The starting design was a 93-residue minibinder set against a DUF5615 domain-containing protein from Aurantimonadaceae, which it met mainly through one helix and one strand.

Target sequence: MVPLNALLDENLAARLATALRHHGCDVLPFPKAWKGTKNGRLLARMSEDGTGCLITTDKNLTYQQTVNGEDVCVIVLPSPRFGDLEPIIANITDALRVIEAGTVISIDADGRFGVHMPKKK

Starting binder sequence: NEYSFSEEELKRILRFLKLMADAYKDISIPKFEVEDGELYVEFGGKKMRLSDAEKLFKSLAKSSKKGVEFNIEVTRNPNGTYNVKIVDVKVIN

Co-folded model of the target and the binder:
């Protein structure tokens, strides 16, 4: 199985990308052409480009039909701050390994997963 | 019985729940268990191998225009297995 590549949302700390890469995750640089693109438009661009997973703090994506419709993965983090995320890096990498296309995993401050299956259009 | 699941078993469970959510209009909460190294699912009072349930729901997924939202809690155990609990199931129109 090909490893799932991931894109960090623009508001997440660069240290998170470094930590995730250190744990073997395939984290992509955010394309300059995509800066300022949010929500459903970003997911559509990811799907067109073959980018598999968005890591974000935007909880509104949890239930968006676009996630399922574009067959992309979303991981929603509890905080944008690296200090809050450092204790749960292993949980984030676990989520990347198990997440199913078209679904969302939310991770809480203790590293627990909430898994959401948004409606398919 | 509730069991701890391996990473591969968790991936199969999440894949199956996605198929179920895409296909199913009225959903009983499924329960998963491992018996003799095989992963089984129970729903609506019936128990079958997960592989058989996958085949069933793959054919149904093409016909469904409704969705289901599963809210699932997954907790990682120190030994690298996972506890999985389905907290809520909602039909979305």
């Amino acid at each position: 199985m090909v490893p799932l590549n991931a894109l960090l949302d623009e508001n997440l700390a660069a240290r998170l990308a470094t930590a995730l890469r250190h744990h073997g995750c395939d984290v992509l640089p955010f394309p300059k052409a995509w800066k300022g693109t949010k929500n459903g438009r970003l997911l559509a661009r990811m799907s067109e480009d073959g980018t598999g997973c968005l890591i974000t703090t935007d909880k509104n994506l949890t239930y968006q039909q676009t996630v399922n419709g574009e067959d992309v993965c979303v991981i929603v983090l509890p905080s944008p701050r690296f200090g809050d995320l450092e204790p749960i890096i292993a949980n984030i990498t676990d989520a990347l390994r198990v997440i199913e296309a078209g679904t969302v995993i939310s991770i809480d401050a203790d590293g627990r997963f909430g898994v959401h299956m948004p409606k398919k259009k | 019985n509730e069991y701890s699941f391996s990473e591969e078993e968790l991936k199969r469970i999440l894949r199956f729940l996605k198929l179920m959510a895409d296909a199913y209009k009225d959903i009983s909460i499924p329960k998963f268990e491992v018996e003799d190294g095989e992963l089984y699912v129970e729903f609506g009072g019936k128990k079958m191998r997960l592989s058989d349930a996958e085949k069933l729901f793959k054919s149904l997924a093409k016909s469904s225009k409704k969705g289901v939202e599963f809210n699932i809690e997954v907790t990682r155990n120190p030994n690298g297995t996972y506890n999985v609990k389905i907290v809520d199931v909602k039909v979305i129109n």

The binder's first helix lay across target Arg97, Val98, Glu100 and Met117. Its fourth strand paired with a target strand, forming backbone hydrogen bonds from Ile72 to target Val115 and from Val74 to target Phe113. Nearby, binder Arg76 and Tyr82 met target Asp94. All structures and binding effects described here were computed rather than measured.

## Design 1: Val74Ile

Introduced into the starting design, Val74Ile produced essentially no change in predicted binding. Isoleucine kept the contacts with target Phe113 and also reached target Val115, while binder Lys18 lost touch with target Met117. The starting design remained the running best.

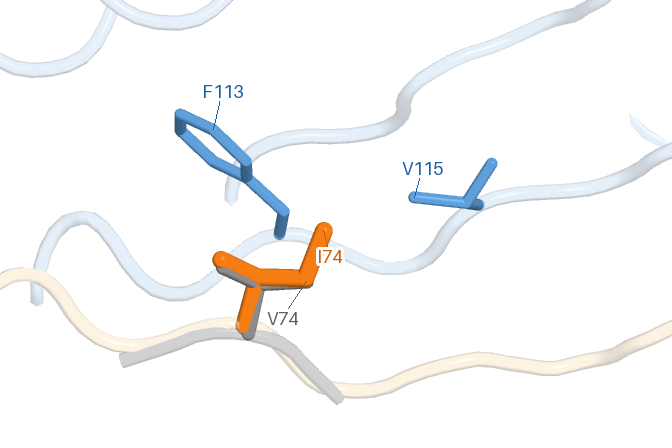
Val74Ile beside target Phe113 and Val115, with the old side chain in gray, the new one in orange and target residues in blue. These views use one predicted model apiece and draw its polar contacts as dashes; only those that persist from model to model count as bonds in the text.

## Design 2: Tyr82Glu

For this binder, Tyr82Glu was predicted to hinder binding. Tyrosine, on the fifth strand, had rested against target Asp94. Glutamate put a negative charge beside that acid, probably replacing a useful contact with repulsion.

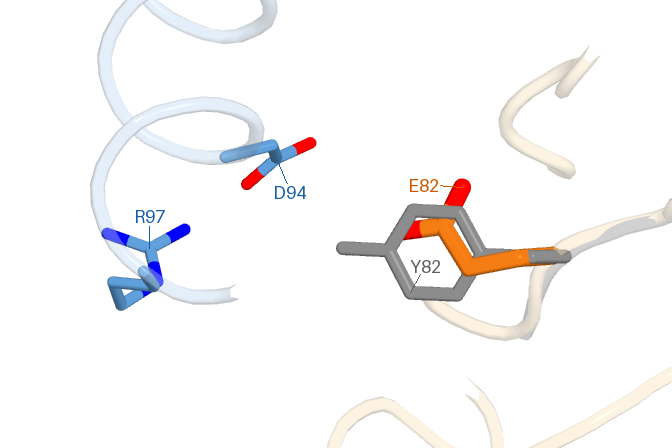
Tyr82Glu near target Asp94 and Arg97.

## Design 3: Tyr82Gly

Once Tyr82Gly was introduced, the modelled interaction weakened. The contact with target Asp94 vanished, as did the salt bridge from binder Glu7 to target Arg97, although binder Glu69 gained a hydrogen bond to target His116. Since glycine adds no charge, the tyrosine side chain itself appeared to matter.

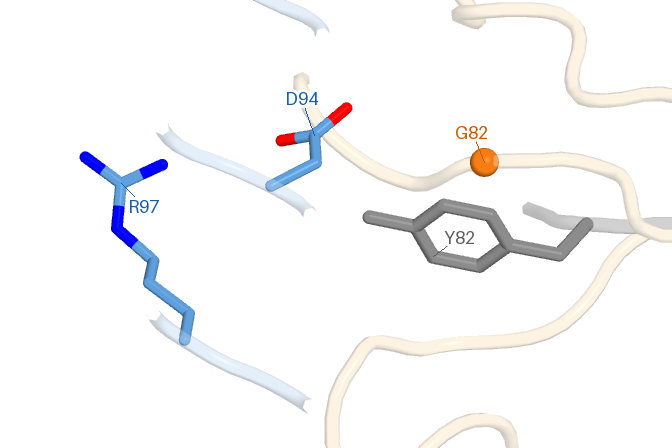
Tyr82Gly near target Asp94 and Arg97.

## Design 4: Lys18Arg/Lys65Ala/Glu69Leu

With Lys18Arg/Lys65Ala/Glu69Leu included, the binder was expected to track the running best closely. On the helix, Arg18 exchanged contacts with target Gly102 and Thr103 for a hydrogen bond to the backbone of target Pro118. Leu69 met target His116, and loop position 65 stayed peripheral. None of the changes was kept.

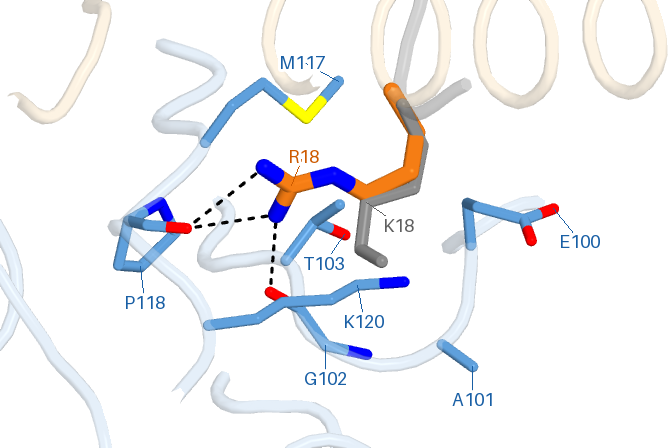
Lys18Arg among target Glu100, Gly102, Thr103, Met117 and Pro118.

## Design 5: Lys11Asp

Incorporating Lys11Asp reduced predicted affinity. The long lysine had reached from the helix to target Val98. The shorter aspartate lost that contact and sat near target Glu100, where like charges probably repelled. Binder Lys18 also parted from that glutamate.

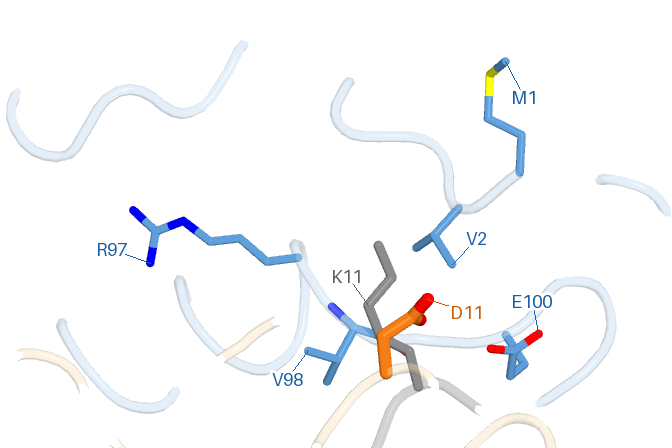
Lys11Asp with target Arg97, Val98 and Glu100.

## Design 6: Ile92Leu

Introduced into the running best, Ile92Leu left predicted binding about the same. Neither side chain made a lasting target contact from this fifth-strand position, and isoleucine was retained.

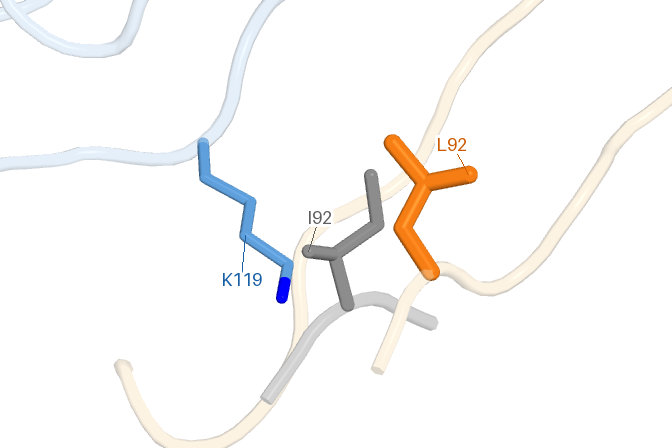
Ile92Leu with target Lys119.

## Design 7: Val68Pro

For this binder, Val68Pro hindered computed binding. Valine had grazed target Met117, whereas proline grazed target Lys119. The backbone of binder Gly67 gained a hydrogen bond to that lysine, but binder Lys18 lost target Met117. Proline lacks an amide hydrogen and restricts the backbone, which may have suited the fourth strand poorly.

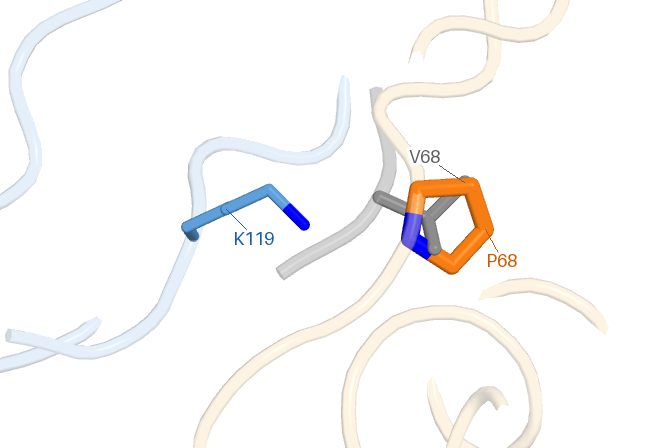
Val68Pro beside target Lys119.

## Design 8: Thr75Glu

Once Thr75Glu was introduced, the predicted interaction strengthened. Threonine had only brushed target Arg112, but the longer, negatively charged glutamate formed a salt bridge with it. Strand pairing extended to binder Phe70 and target Met117, and the backbones of binder Ala61 and Ser64 hydrogen-bonded to target Lys120. Binder Arg76 also no longer sat close to the like charge of target Arg97.

Engaging target Arg112 may have helped seat the whole strand. This design became the running best.

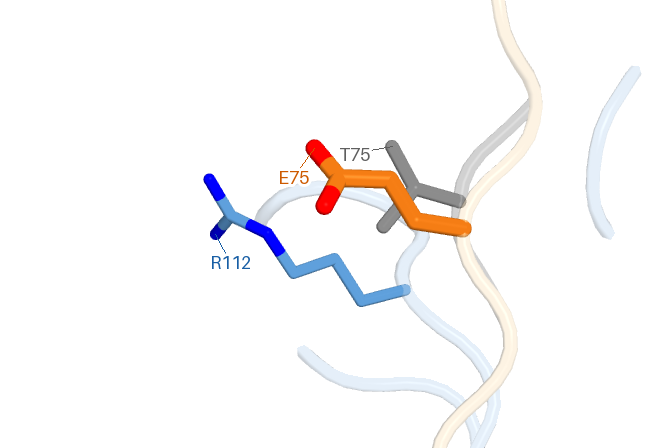
Thr75Glu beside target Arg112.

## Design 9: Asp22Glu/Glu69Asn/Glu73Leu

As long as it carried Asp22Glu/Glu69Asn/Glu73Leu, the binder was expected to underperform the running best. Helix position 22 lost its hydrogen bond to target Asn68 and most of its contact with target Lys120. On the strand, position 69 left target Tyr63, while Leu73 reached target Arg112. This design alone could not show which change was responsible.

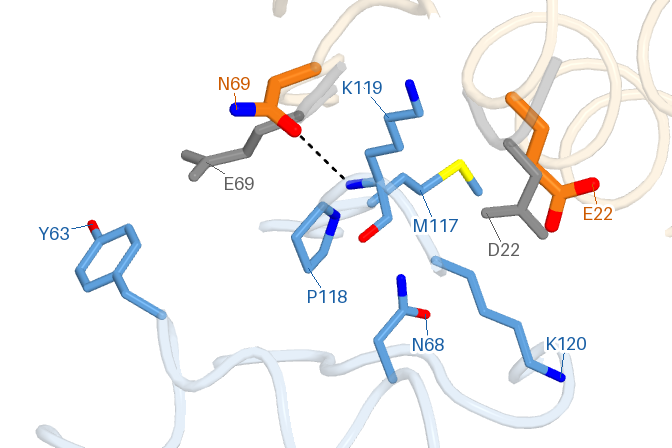
Glu69Asn and Asp22Glu with target Tyr63, Asn68, Lys119 and Lys120.

## Design 10: Ile72Val

Incorporating Ile72Val lowered modelled affinity. Valine preserved the backbone hydrogen bond to target Val115 but lost the side-chain packing against target Val115 and Met117. Binder hydrogen bonds to target Lys119 and Lys120 also disappeared. Isoleucine's extra carbon apparently helped fill a hydrophobic space beside the paired strands.

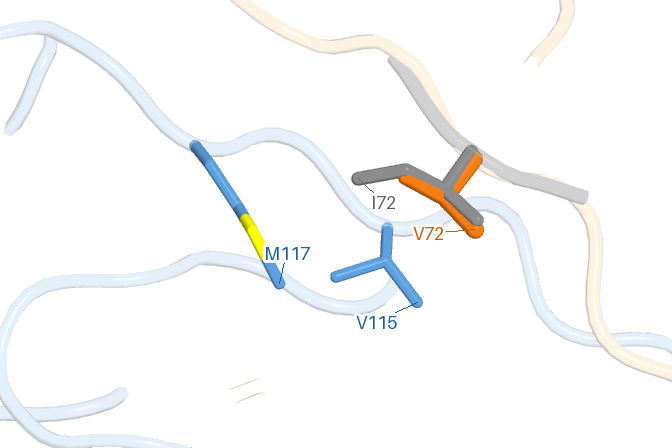
Ile72Val beside target Val115 and Met117.

## Design 11: Asp22Glu

Introduced alone into the running best, Asp22Glu produced a loss in predicted binding. Glutamate held neither target Asn68 nor Lys120, and binder Lys18 switched its hydrogen bond from target Asn68 to the backbone of target Ala101. With charge unchanged, the extra length was the likely cause, and it could also account for the outcome of design 9.

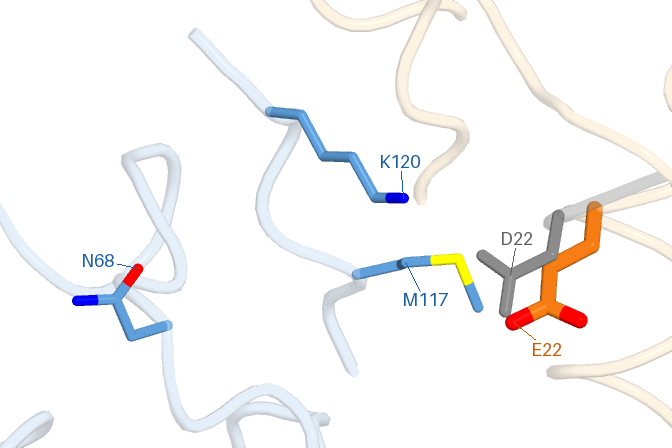
Asp22Glu with target Asn68, Met117 and Lys120.

## Design 12: Glu7Leu/Lys11Arg/Glu69Asn

For this binder, Glu7Leu/Lys11Arg/Glu69Asn was predicted to help binding. On the helix, Leu7 gave up the salt bridge to target Arg97 but lay against a wider patch of target Met1, Asp94, Arg97 and Val98. Arg11 kept target Val98 and added Met1. On the strand, Asn69 left target Tyr63 to touch target Pro118 and hydrogen-bond to the backbone of Lys119.

Binder Lys18, Asp22 and Val68 also gained hydrogen bonds to the backbone of the target's tail, although binder Leu14 lost target Val115. Broader packing and a better-held tail were both plausible explanations, but no single change was isolated. All three joined Thr75Glu in the new running best.

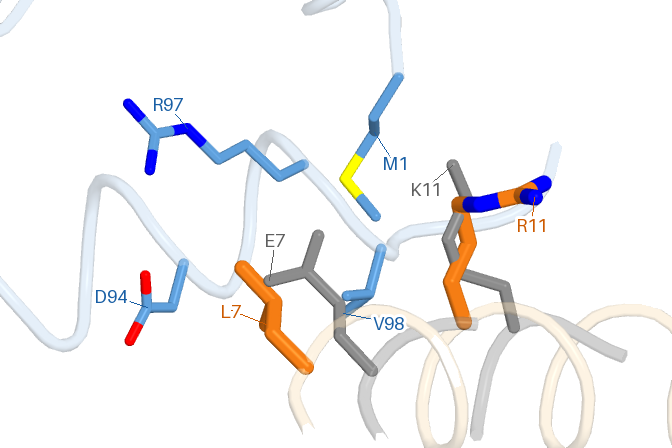
Glu7Leu and Lys11Arg with target Met1, Asp94, Arg97 and Val98.

## Design 13: Arg11Met/Leu17Trp/Phe70Asn

Once Arg11Met/Leu17Trp/Phe70Asn was introduced, the modelled interaction weakened sharply. Both helix positions kept their partners, but Asn70 lost the backbone pairing with target Met117, and binder Lys18, Asp22 and Val68 lost their hydrogen bonds to the tail. Removing the phenyl ring or adding a bulky tryptophan might have unsettled this region, though the effects could not be separated.

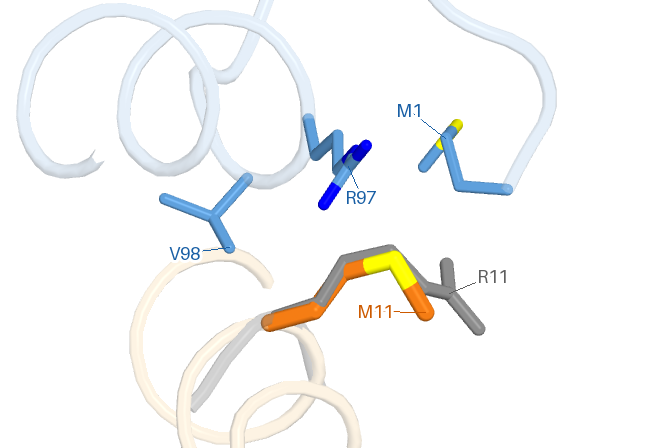
Arg11Met with target Met1, Arg97 and Val98.

## Design 14: Glu73Gln

With Glu73Gln included, the binder was expected to stay about level with the running best. Both side chains merely skimmed target Phe113, so charge at this strand position seemed unimportant. Glutamate stayed.

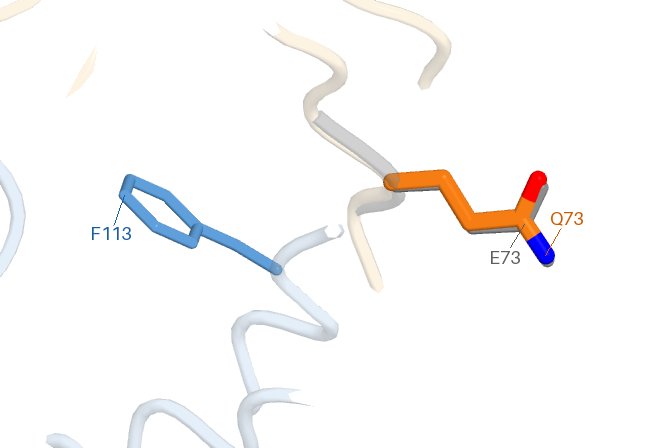
Glu73Gln beside target Phe113.

## Design 15: Leu7Trp/Leu14Arg/Ile72Met

Incorporating Leu7Trp/Leu14Arg/Ile72Met greatly reduced predicted affinity. The binder could not be placed reliably on the target, so there were no new contacts to interpret. The original side chains had together covered target Val98, Val115 and Met117. Added bulk or a buried charge might have disrupted that hydrophobic contact, but this remained conjecture.

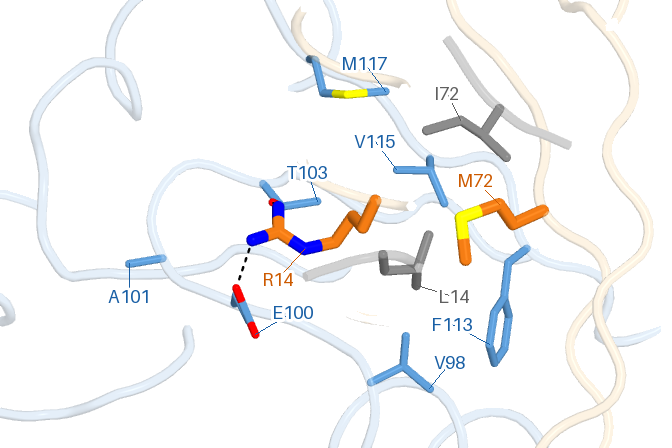
Leu14Arg and Ile72Met with target Val98, Phe113, Val115 and Met117.

## Design 16: Leu14Met/Arg15Leu/Glu75Asn

Introduced into the running best, Leu14Met/Arg15Leu/Glu75Asn produced little net change in computed binding and was not kept. Met14 held target Val98 but lost Met117, and Leu15 still touched target Glu100. Asn75 stayed against target Arg112 without a salt bridge, suggesting that contact alone sufficed there, unless the other changes compensated.

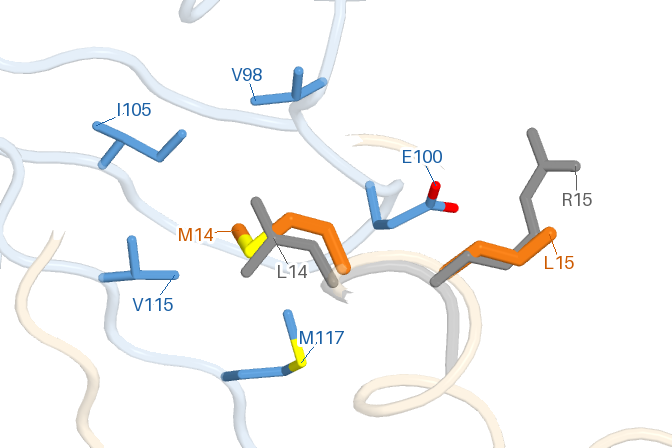
Leu14Met and Arg15Leu with target Val98, Glu100, Val115 and Met117.

## Design 17: Leu7Phe/Lys18Ile/Asp22Lys

For this binder, Leu7Phe/Lys18Ile/Asp22Lys severely hindered predicted binding. Phe7 lost target Met1 and Asp94, while Ile18 and Lys22 lacked the hydrogen bonds to the backbone of target Pro118 and Lys120. Binder Arg11 also left target Val98, and binder Leu14 and Leu17 left target Met117, suggesting that the changes together had displaced the helix.

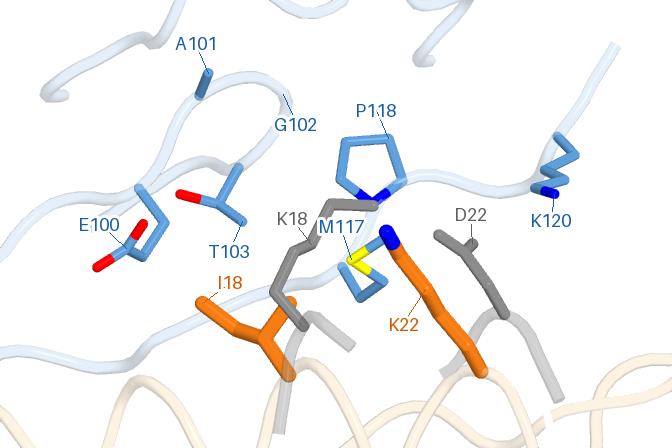
Lys18Ile and Asp22Lys with target Glu100, Met117, Pro118 and Lys120.

## Design 18: Arg11Leu/Arg15Met/Tyr82Leu

Once Arg11Leu/Arg15Met/Tyr82Leu was introduced, the predicted interaction weakened greatly. Position 11 shifted from target Met1 and Val98 to Glu100, which binder Met15 scarcely reached. Leu82 lost tyrosine's hydrogen bond and most of its contact with target Asp94. This agreed with the earlier tyrosine replacements, although the helix changes may also have contributed.

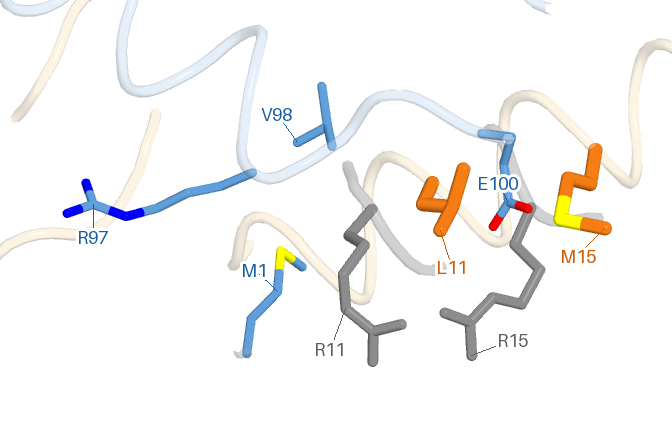
Arg11Leu and Arg15Met with target Met1, Arg97, Val98 and Glu100.

## What the target wants from a binder

The best overall was design 12, carrying Glu7Leu/Lys11Arg/Glu69Asn/Thr75Glu. It had a confidently modelled interface and was predicted to bind far better than the starting design.

Final binder sequence: NEYSFSLEELRRILRFLKLMADAYKDISIPKFEVEDGELYVEFGGKKMRLSDAEKLFKSLAKSSKKGVNFNIEVERNPNGTYNVKIVDVKVIN

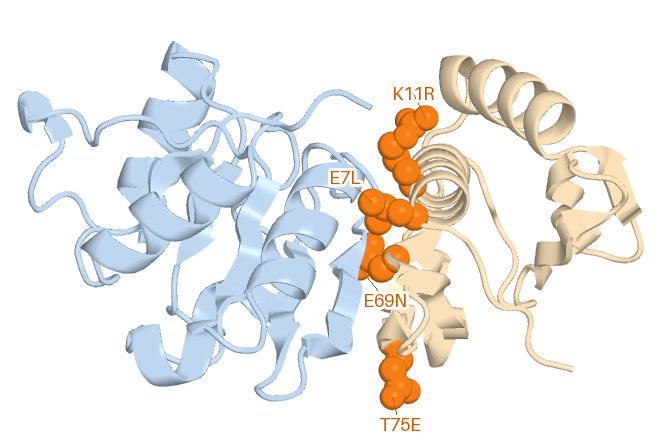
The final complex, with the target in pale blue, the binder in pale orange and the side chains that differ from the start as orange spheres.

The predictions favored a binder strand paired with the target backbone through positions 68, 70, 72 and 74, with isoleucine at 72 covering target Val115 and Met117 and a side chain such as glutamate at 75 reaching target Arg112. Binder Tyr82 and Arg76 held target Asp94.

On the helix, the favored design set leucines at 7, 10, 14 and 17 over target Val98 and Met117, with a long, positive side chain at 11. Binder Lys18 and Asp22, together with Asn69 on the strand, hydrogen-bonded to the target's tail. Conservative changes at binder positions 73, 74 and 92 made little predicted difference.

The predictions disfavored acids at binder positions 11 and 82, removal of the tyrosine ring at 82, proline at 68, a smaller side chain at 72 and a longer acid at 22. The largest predicted losses came from combinations that altered several interface positions at once, so aromatics at 7 or 17, arginine at 14 and replacement of Phe70 remained suspects rather than established causes.